# Antibody mutations at the surface of Trypanosoma eS12

A helical tyrosine near the C terminus stands out among the acidic, polar and aliphatic residues at the site examined on small ribosomal subunit protein eS12 from Trypanosoma brucei brucei.

Target sequence: AEETSLVADKVPEPAVIDAVADAMPDSLEDALRIVLMKARETNGLICGLSEVTRALDRRTAHLCVLADDCEDEEYKKLVTALAKQNNIDLVSMDEREKLAQWAGLTRMAADGSVRKTLKCSCLAVRDFGERTKALDYLLSQLQ

Starting antibody Fv: VH: QITLKESGPTLVKPTQTLTLTCTFSGFSLSTSRLGVSWIRQPPGKALEWLALIFSAGLKQNNPSLKSRLTVTKDTSKNQVVLTMTNMDPVDTATYYCARAYGPPYFDYWGQGTLVTVSS VL: DIQMTQSPSSLSTSVGDRVTITCRASQGIYKLLAWYQQKPGKAPKLLIYEASSLQSGVASRFSGSGSGTDFTFTISSLQPEDVATYFCQQSGKGPFTFGQGTKLEIK

This is the structural model for those sequences.
Amino acid sequence: AEETSLVADKVPEPAVIDAVADAMPDSLEDALRIVLMKARETNGLICGLSEVTRALDRRTAHLCVLADDCEDEEYKKLVTALAKQNNIDLVSMDEREKLAQWAGLTRMAADGSVRKTLKCSCLAVRDFGERTKALDYLLSQLQ
Amino acid sequence: QITLKESGPTLVKPTQTLTLTCTFSGFSLSTSRLGVSWIRQPPGKALEWLALIFSAGLKQNNPSLKSRLTVTKDTSKNQVVLTMTNMDPVDTATYYCARAYGPPYFDYWGQGTLVTVSS
Amino acid sequence: DIQMTQSPSSLSTSVGDRVTITCRASQGIYKLLAWYQQKPGKAPKLLIYEASSLQSGVASRFSGSGSGTDFTFTISSLQPEDVATYFCQQSGKGPFTFGQGTKLEIK
């Protein structure tokens, strides 16, 4: 027996009519992927070194995702400190490319825009968009 | 058949860096619900979770040790590597790698490797 | 961090007896709890996940129940091969933490 049933009994979901894509996530990682995808659909993602830093400082971001393979150690320290200072959840990914894929930037990576996004090894979420089981799960596991 | 095996030094001196490799077979870190975790057990004591890396690269480290821990993966080799800096005798433990599933639960474990930290 | 407290710390009983071990979380973890068996010199083995679900290949005499903060692990009829230490582990919130264990012996 596989353990996908682990996630099935946790969450009351009110949006049944539009919930075809709103299944319980298979894991914390899957939850993050879904949350980023949903935020992108409502233009809720913020990219760019200055733009992410500003969003964290002004507390307009609710979640920050930082790639560990970002070579700018001072930027990573700054983002981590700002997220902590302003009580914004921070998660880490090991590769910028995977983060870009999940944020939907990989579909544009066949052009040059993904390479420009890779320079911004960090994303902030200002608007989660639709409330989903994935969002509830992700937020319950962070901290 | 799913297996995991830990490899690396069994004796390190205080302040040295420990590097352990988990080599696994029977599954791939190409699916989104699987990960590999490092967990240790000092002799006669409770298990302590150290780190987790999922198939697409989401990482979590135990915050009590986060400045000392790095976890990385090499999907093509079916390997996950733990690096732990500034070892101390209190870090003497059996170190396990385990497959993480879901929230997580740890459904398959390696046999473990005892790492002794001694002057 | 969520502290997991097991009771009792050790237990000695007879073959055929019913064994009950409890685990209490310092905060609610819903049903995100697992039970493991560990024999001396061996790695832990997952028995129960999601508080009450039996892992594939595990004998039906093992069961679990509970939600929130209070969880119970039961062996309905103790067998000689069940001599081991049993641990709970929570997945409700990182860092993921284990109980201190219950050592089970046959008297």
């Amino acid at each position: 027996a596989e353990e996908t049933s682990l996630v099935a009994d946790k969450v009351p979901e009110p949006a049944v009519i539009d919930a075809v894509a709103d299944a319980m996530p298979d894991s914390l990682e899957d939850a993050l992927r879904i949350v980023l995808m949903k935020a992108r659909e409502t233009n809720g993602l913020i990219c760019g070194l200055s733009e992410v830093t500003r969003a964290l400082d002004r507390r307009t971001a609710h979640l920050c995702v930082l790639a560990d393979d970002c070579e700018d150690e001072e930027y990573k320290k700054l983002v981590t400190a700002l997220a902590k200072q302003n009580n914004i959840d921070l998660v880490s990914m090991d590769e910028r490319e995977k983060l870009a894929q999940w944020a939907g930037l990989t579909r544009m990576a066949a052009d040059g825009s993904v390479r420009k996004t890779l320079k911004c090894s960090c994303l902030a979420v200002r608007d989660f968009g639709e409330r989903t089981k994935a969002l509830d799960y992700l937020l319950s596991q962070l901290q | 058949q799913i297996t995991l095996k830990e490899s690396g030094p069994t004796l390190v001196k205080p302040t040295q860096t420990l590097t352990l490799t988990c080599t696994f077979s029977g599954f791939s870190l190409s699916t989104s619900r699987l990960g590999v975790s490092w967990i240790r057990q000092p002799p006669g004591k409770a298990l302590e979770w150290l780190a987790l890396i999922f198939s697409a690269g989401l990482k979590q480290n135990n915050p009590s040790l986060k400045s000392r821990l790095t976890v990385t993966k090499d999907t093509s080799k079916n390997q996950v590597v733990l690096t732990m800096t500034n070892m101390d005798p209190v870090d003497t433990a059996t170190y396990y790698c385990a497959r993480a599933y879901g929230p997580p639960y740890f459904d398959y474990w390696g046999q473990g490797t005892l790492v002794t930290v001694s002057s | 961090d969520i502290q997991m407290t097991q009771s009792p710390s050790s237990l000695s009983t007879s073959v055929g007896d019913r064994v009950t071990i409890t685990c209490r979380a310092s905060q609610g973890i819903y049903k995100l709890l697992a039970w493991y068996q560990q024999k001396p010199g061996k790695a832990p083995k997952l028995l129960i996940y999601e508080a009450s679900s039996l892992q594939s290949g595990v004998a039906s005499r093992f069961s679990g129940s509970g939600s929130g903060t209070d969880f119970t692990f039961t062996i309905s009829s103790l067998q000689p091969e069940d001599v081991a230490t049993y641990f709970c582990q929570q997945s409700g919130k990182g860092p993921f933490t284990f109980g201190q264990g219950t050592k089970l012996e046959i008297k």

Every structure and every effect on binding reported here was computed rather than measured. HC and LC denote the binder's heavy and light chains, each numbered sequentially. Each trial was made from and compared with the best design so far, called the reference.

## Trial 1: HC R33H and LC E50F

CDR-H1 arginine became histidine, and CDR-L2 glutamate became phenylalanine. The starting design could not be placed reliably on the target, so all its contacts were unknown. The variant came out behind in the prediction, with no dependable placement to explain why.

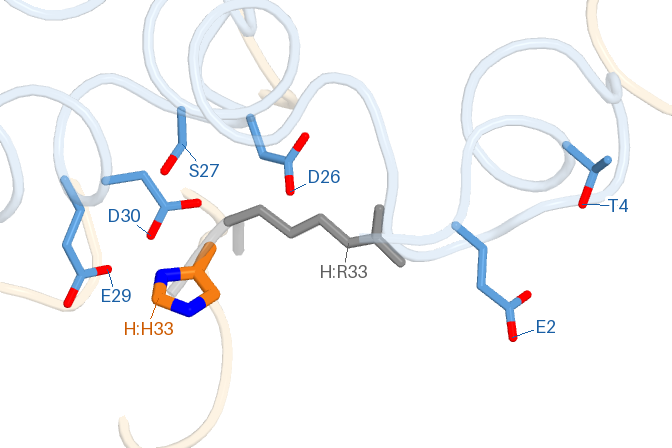
HC R33H near target D26, E29 and D30, with the old side chain gray, the new one orange and target residues blue. Dashes in these pictures mark polar contacts in a single prediction; some don't hold up in repeat predictions, and the text doesn't count them.

## Trial 2: HC G102Y, HC Y105I and LC E50I

CDR-H3 gained a tyrosine at one position and lost one at another, while isoleucine replaced the CDR-L2 glutamate. The result was a poorer predicted binder whose position on the target remained uncertain.

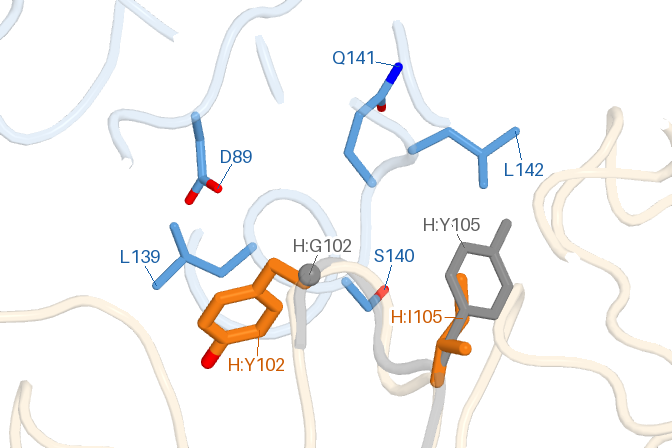
HC G102Y and Y105I near target S140, Q141 and L142, with the old binder overlaid on the new pose.

## Trial 3: HC Y101R and LC E50W

Arginine replaced a CDR-H3 tyrosine, and tryptophan entered CDR-L2. The prediction put this pair behind, again without trustworthy contacts. All three hydrophobic replacements of LC E50 had fared poorly, but none was tested alone.

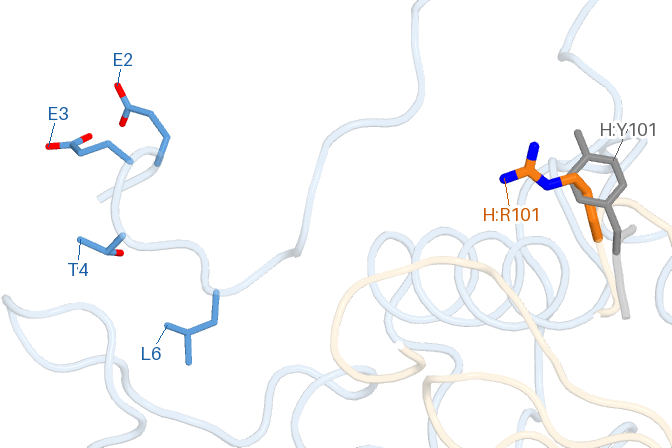
HC Y101R near target E2, E3, T4 and L6.

## Trial 4: LC Y30D and LC K93N

An aspartate entered CDR-L1, and CDR-L3 lysine became asparagine. Predicted binding was about the same, and the starting design remained the reference. LC N93 hydrogen-bonded to and rested against target Q143, whereas LC D30 found no consistent partner.

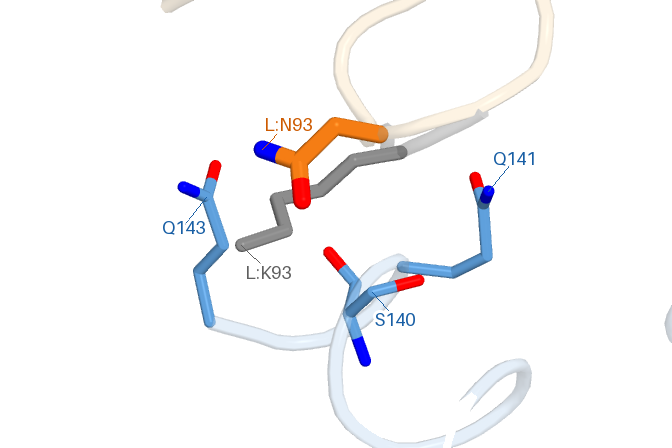
LC K93N near target S140, Q141 and Q143, with the old binder overlaid on the new pose.

## Trial 5: HC Y101H and LC Q55K

Histidine replaced the CDR-H3 tyrosine, and CDR-L2 gained a lysine. This variant was probably a poorer predicted binder. Its placement was too uncertain to suggest a cause.

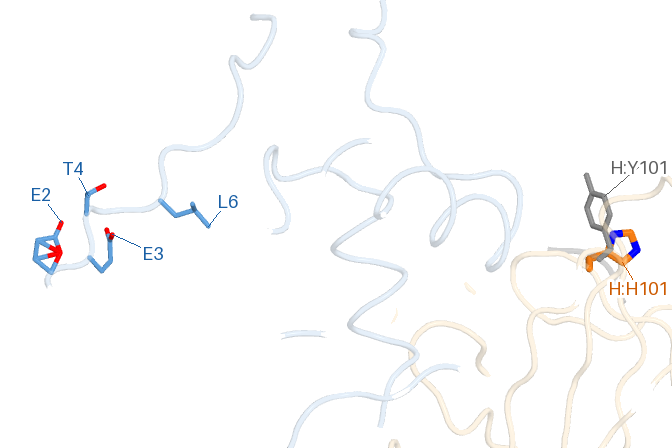
HC Y101H near target E2, E3, T4 and L6.

## Trial 6: HC S32R and HC A56Y

Small side chains in CDR-H1 and CDR-H2 gave way to bulky ones. The design fell behind in the prediction. No reliable complex emerged, and neither mutation could be blamed individually.

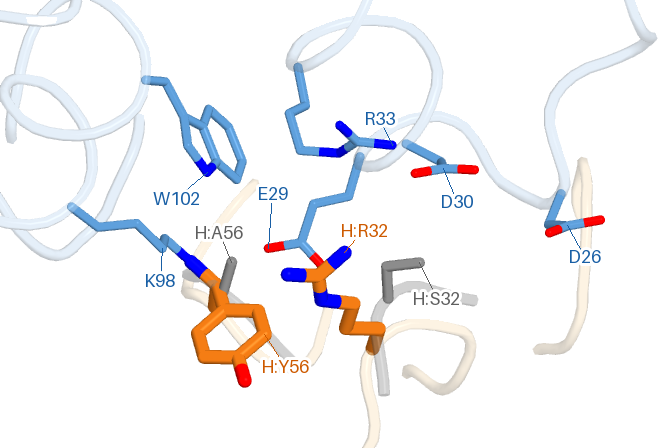
HC A56Y and S32R near target D26, E29, D30 and W102.

## Trial 7: HC S55G

This mutation removed a serine side chain from CDR-H2 and gave a poorer predicted binder. Glycine may have loosened the loop, but no dependable pose was available to support that inference.

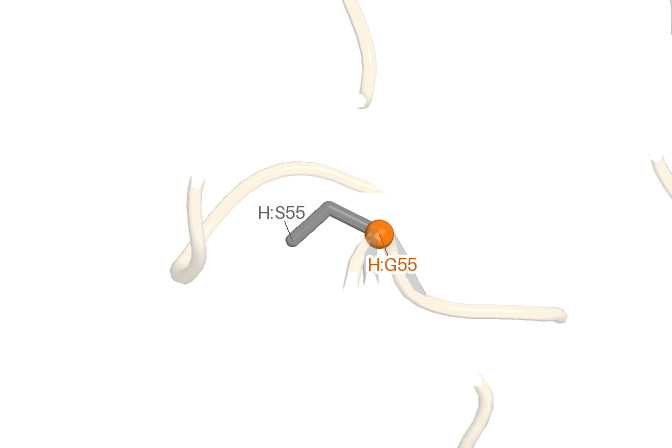
HC S55G, with the old binder overlaid on the new pose and no target residue close enough to draw.

## Trial 8: HC P103H

Histidine replaced a CDR-H3 proline whose contacts were unknown. The variant was a far better predicted binder and became the reference.

HC H103 hydrogen-bonded to the backbone of target P25 and D26 and lay against D26, S27 and the helical tyrosine, Y137. Its own backbone also hydrogen-bonded to Y137. Bridging a target loop and helix plausibly helped settle the antibody into a defined position.

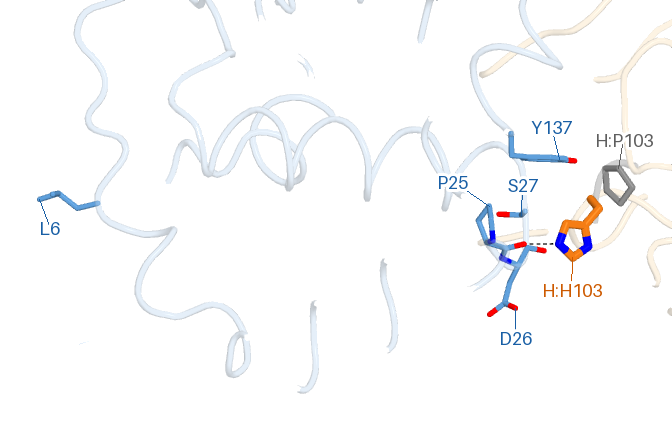
HC P103H near target P25, D26, S27 and Y137.

## Trial 9: HC S30N, HC R33E and HC H103P

Proline returned in place of the bridging histidine, alongside two CDR-H1 mutations. HC S30 had lacked a consistent partner, while HC R33 had formed salt bridges with target D26 and D30. The prediction was essentially unchanged, and the reference was kept.

HC E33 sat close to the like-charged target D26, HC P103 retained only a backbone hydrogen bond to Y137, and HC N30 remained unengaged. A new salt bridge from HC K59 to target D94 may have compensated. The contacts did not fully explain the tie, but histidine was evidently dispensable in this combination.

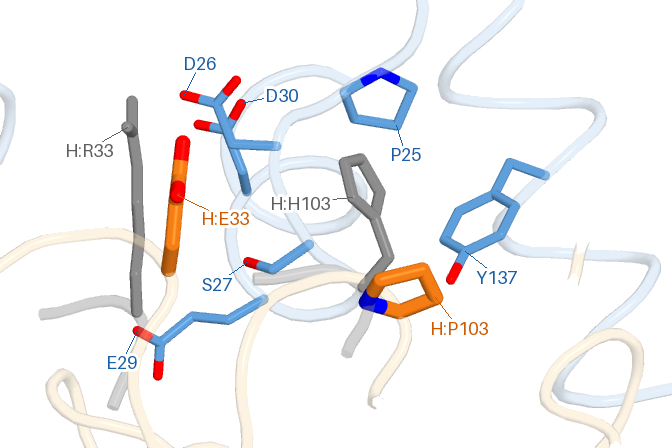
HC H103P and R33E near target D26, D30 and Y137.

## Trial 10: HC Q60D, HC H103M and LC G94T

Methionine replaced the bridging histidine. Of the other residues mutated, CDR-H2 Q60 had touched target L28, and the CDR-L3 G94 backbone had hydrogen-bonded to target Q141. The variant came out roughly level in the prediction and was not retained.

HC M103 lay against target D26, S27 and Y137 without hydrogen bonds, suggesting that packing could serve here. HC D60 only grazed target L28, while LC T94 added a hydrogen bond to the Q141 backbone.

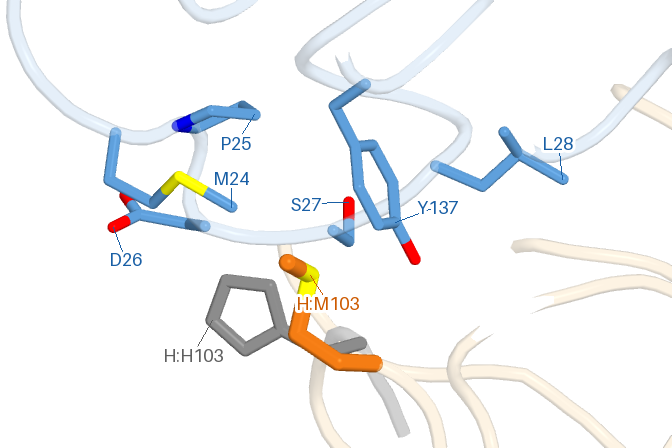
HC H103M near target D26, S27 and Y137.

## Trial 11: HC R33K and HC H103Y

Lysine replaced the arginine paired with target D26 and D30, and tyrosine replaced the histidine between target D26 and Y137. Predicted binding hardly moved, leaving the reference in place.

HC K33 kept the D26 salt bridge and touched target V7. HC Y103 contacted target M24, P25, D26 and Y137, preserving hydrogen bonds to P25 and Y137. The site apparently accommodated a larger ring.

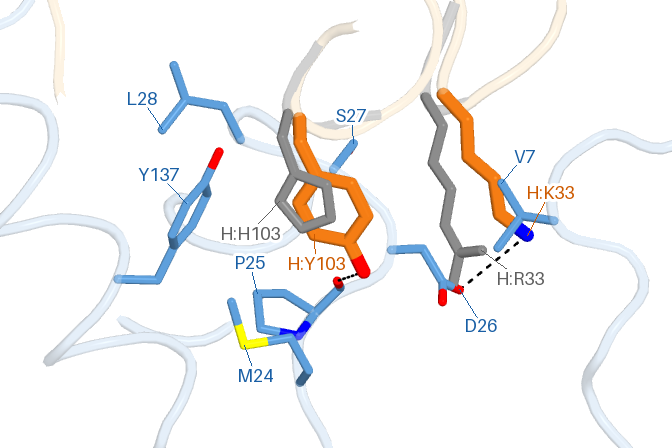
HC H103Y and R33K near target M24, P25, D26 and Y137, with the old binder overlaid on the new pose.

## Trial 12: LC G92Y

Tyrosine replaced a CDR-L3 glycine whose backbone had hydrogen-bonded to target Q141. The prediction showed no clear change, and the mutation was dropped. LC Y92 kept that bond and added packing and a backbone hydrogen bond with target Y137. Losses elsewhere, including the HC R33 salt bridge to target D30, may have offset these gains.

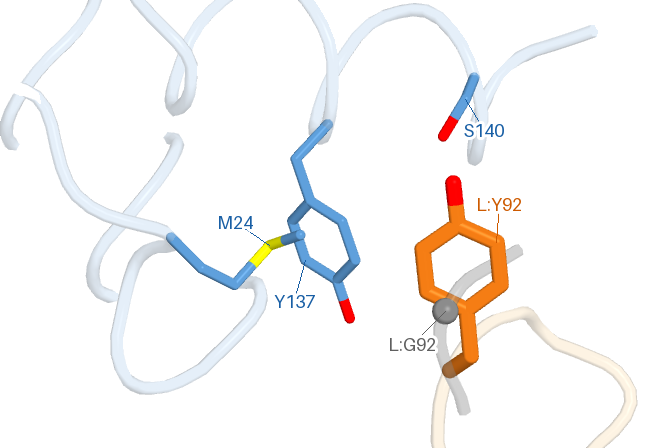
LC G92Y near target M24, Y137 and S140.

## Trial 13: HC F54W and LC Y30K

Tryptophan replaced a CDR-H2 phenylalanine resting on target L28 and E29, and lysine replaced a CDR-L1 tyrosine resting on target M24. The pair came out ahead in the prediction and was carried forward.

HC W54 touched only E29, and LC K30 merely brushed M24. The LC G94 backbone switched its hydrogen bond from target Q141 to the S140 backbone. Reduced packing did not explain the gain, which may have reflected a shift in fit.

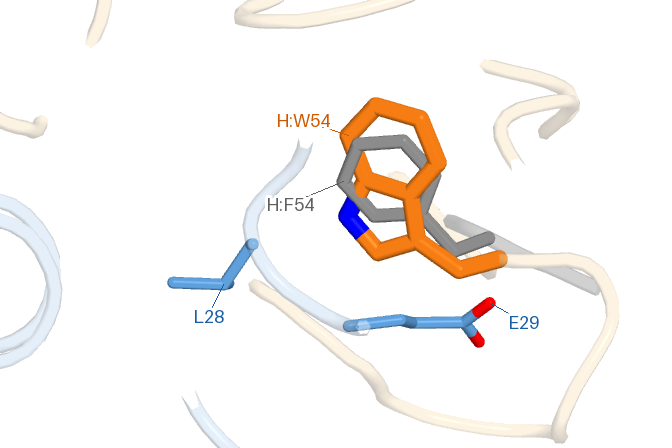
HC F54W near target L28 and E29.

## Trial 14: HC R33K, LC K31S and LC L32F

Lysine again replaced the arginine paired with target D26 and D30, now alongside two CDR-L1 mutations. LC K31 had made no lasting contact, and LC L32 had only grazed target M24 and Y137. This combination was a better predicted binder and became the reference.

HC K33 preserved both salt bridges, LC S31 stayed unengaged, and LC F32 settled against M24. Aromatic packing on methionine was a plausible contributor, although no variant isolated it.

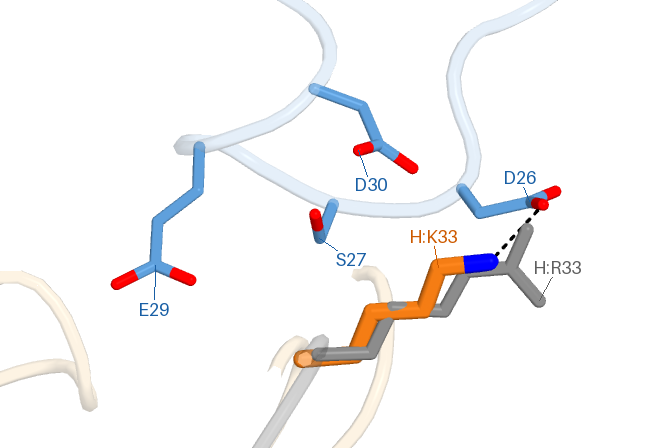
HC R33K near target D26, S27, E29 and D30.

## Trial 15: HC G57Y

Tyrosine replaced a CDR-H2 glycine that had lightly touched target E29, S92, M93 and D94. The mutant came out behind in the prediction. HC Y57 hydrogen-bonded to target D68 and lay against D68 and D94, but HC W54, S55 and A56 all lost interactions with target E29. The added bulk probably displaced the loop.

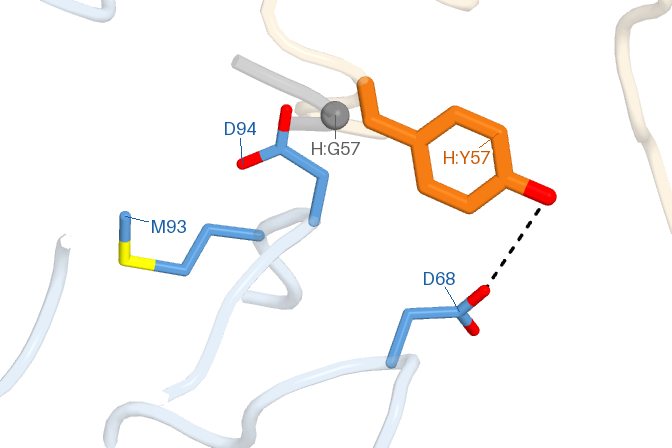
HC G57Y near target D68, M93 and D94.

## Trial 16: HC A56F

Phenylalanine replaced the neighboring alanine, which had touched target E29, K98 and W102 and hydrogen-bonded to E29 through its backbone. The mutation produced a better predicted binder and was retained.

HC F56 nestled against target L28, E29 and M93, and its backbone hydrogen-bonded to that of D94. HC W54 and S55 again lost their E29 interactions, but here hydrophobic packing and backbone pairing likely outweighed the cost.

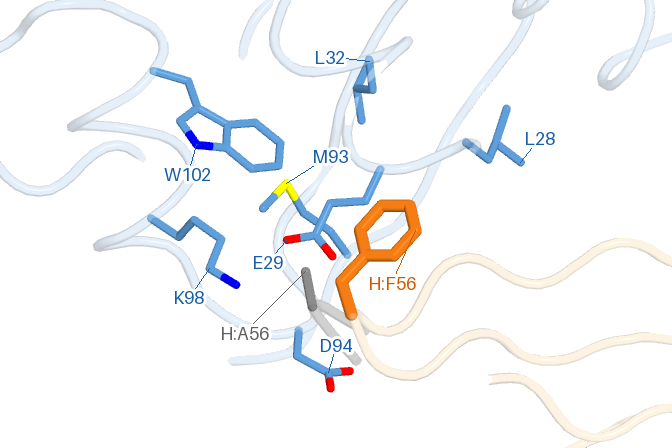
HC A56F near target L28, E29, M93 and D94.

## Trial 17: LC F96Y

This mutation added a hydroxyl to the CDR-L3 ring resting against target Q141. Predicted binding stayed about level, so the reference stood. LC Y96 kept the packing and hydrogen-bonded to Q141, a bond that perhaps only repaid the cost of displacing water.

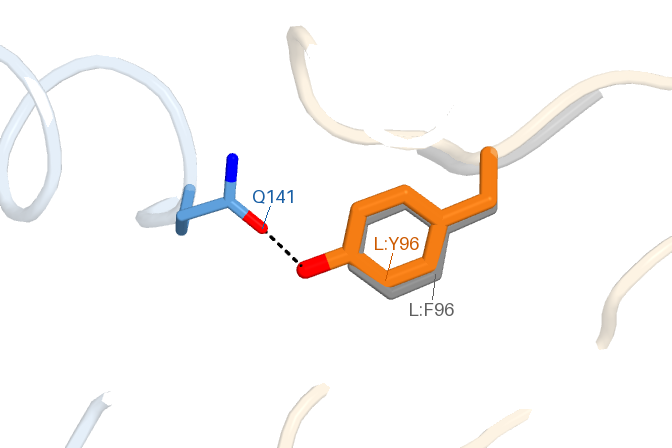
LC F96Y beside target Q141.

## Final design and what the predictions favored

The best design came from trial 16 and was a far better predicted binder than the start, with a confidently modelled interface. It carried HC R33K, F54W, A56F and P103H, together with LC Y30K, K31S and L32F.

Final sequence: VH: QITLKESGPTLVKPTQTLTLTCTFSGFSLSTSKLGVSWIRQPPGKALEWLALIWSFGLKQNNPSLKSRLTVTKDTSKNQVVLTMTNMDPVDTATYYCARAYGHPYFDYWGQGTLVTVSS VL: DIQMTQSPSSLSTSVGDRVTITCRASQGIKSFLAWYQQKPGKAPKLLIYEASSLQSGVASRFSGSGSGTDFTFTISSLQPEDVATYFCQQSGKGPFTFGQGTKLEIK

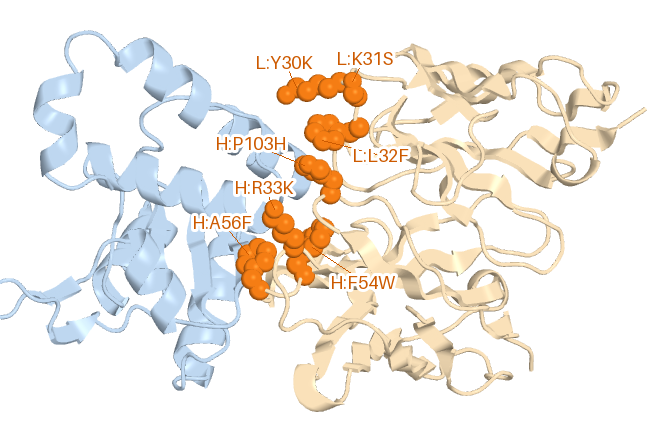
The final complex, with the target pale blue, the binder pale orange and side chains differing from the start as orange spheres.

The predictions favored a side chain at HC 103 spanning target D26 and Y137. Histidine gave the large gain, although methionine, tyrosine and even proline held level alongside other mutations. They also favored phenylalanine at HC 56 against target L28 and M93, beside HC L58 on target L28 and V91. An aromatic ring at LC 32, against target M24 and Y137, was supported only in combination.

Positive side chains at HC 33 and framework HC 73 paired with target D26 and D94, respectively, though the charge at HC 33 was not indispensable. LC S91, G92 and G94 held target S140 and Q141 through backbone hydrogen bonds, with LC F96 and HC Q60 also engaging Q141 and LC K93 resting on Q143. Extra hydrogen bonds from CDR-L3 brought no clear predicted benefit. The predictions favored keeping HC 57 small, avoiding tyrosine there, and preserving serine rather than glycine at HC 55.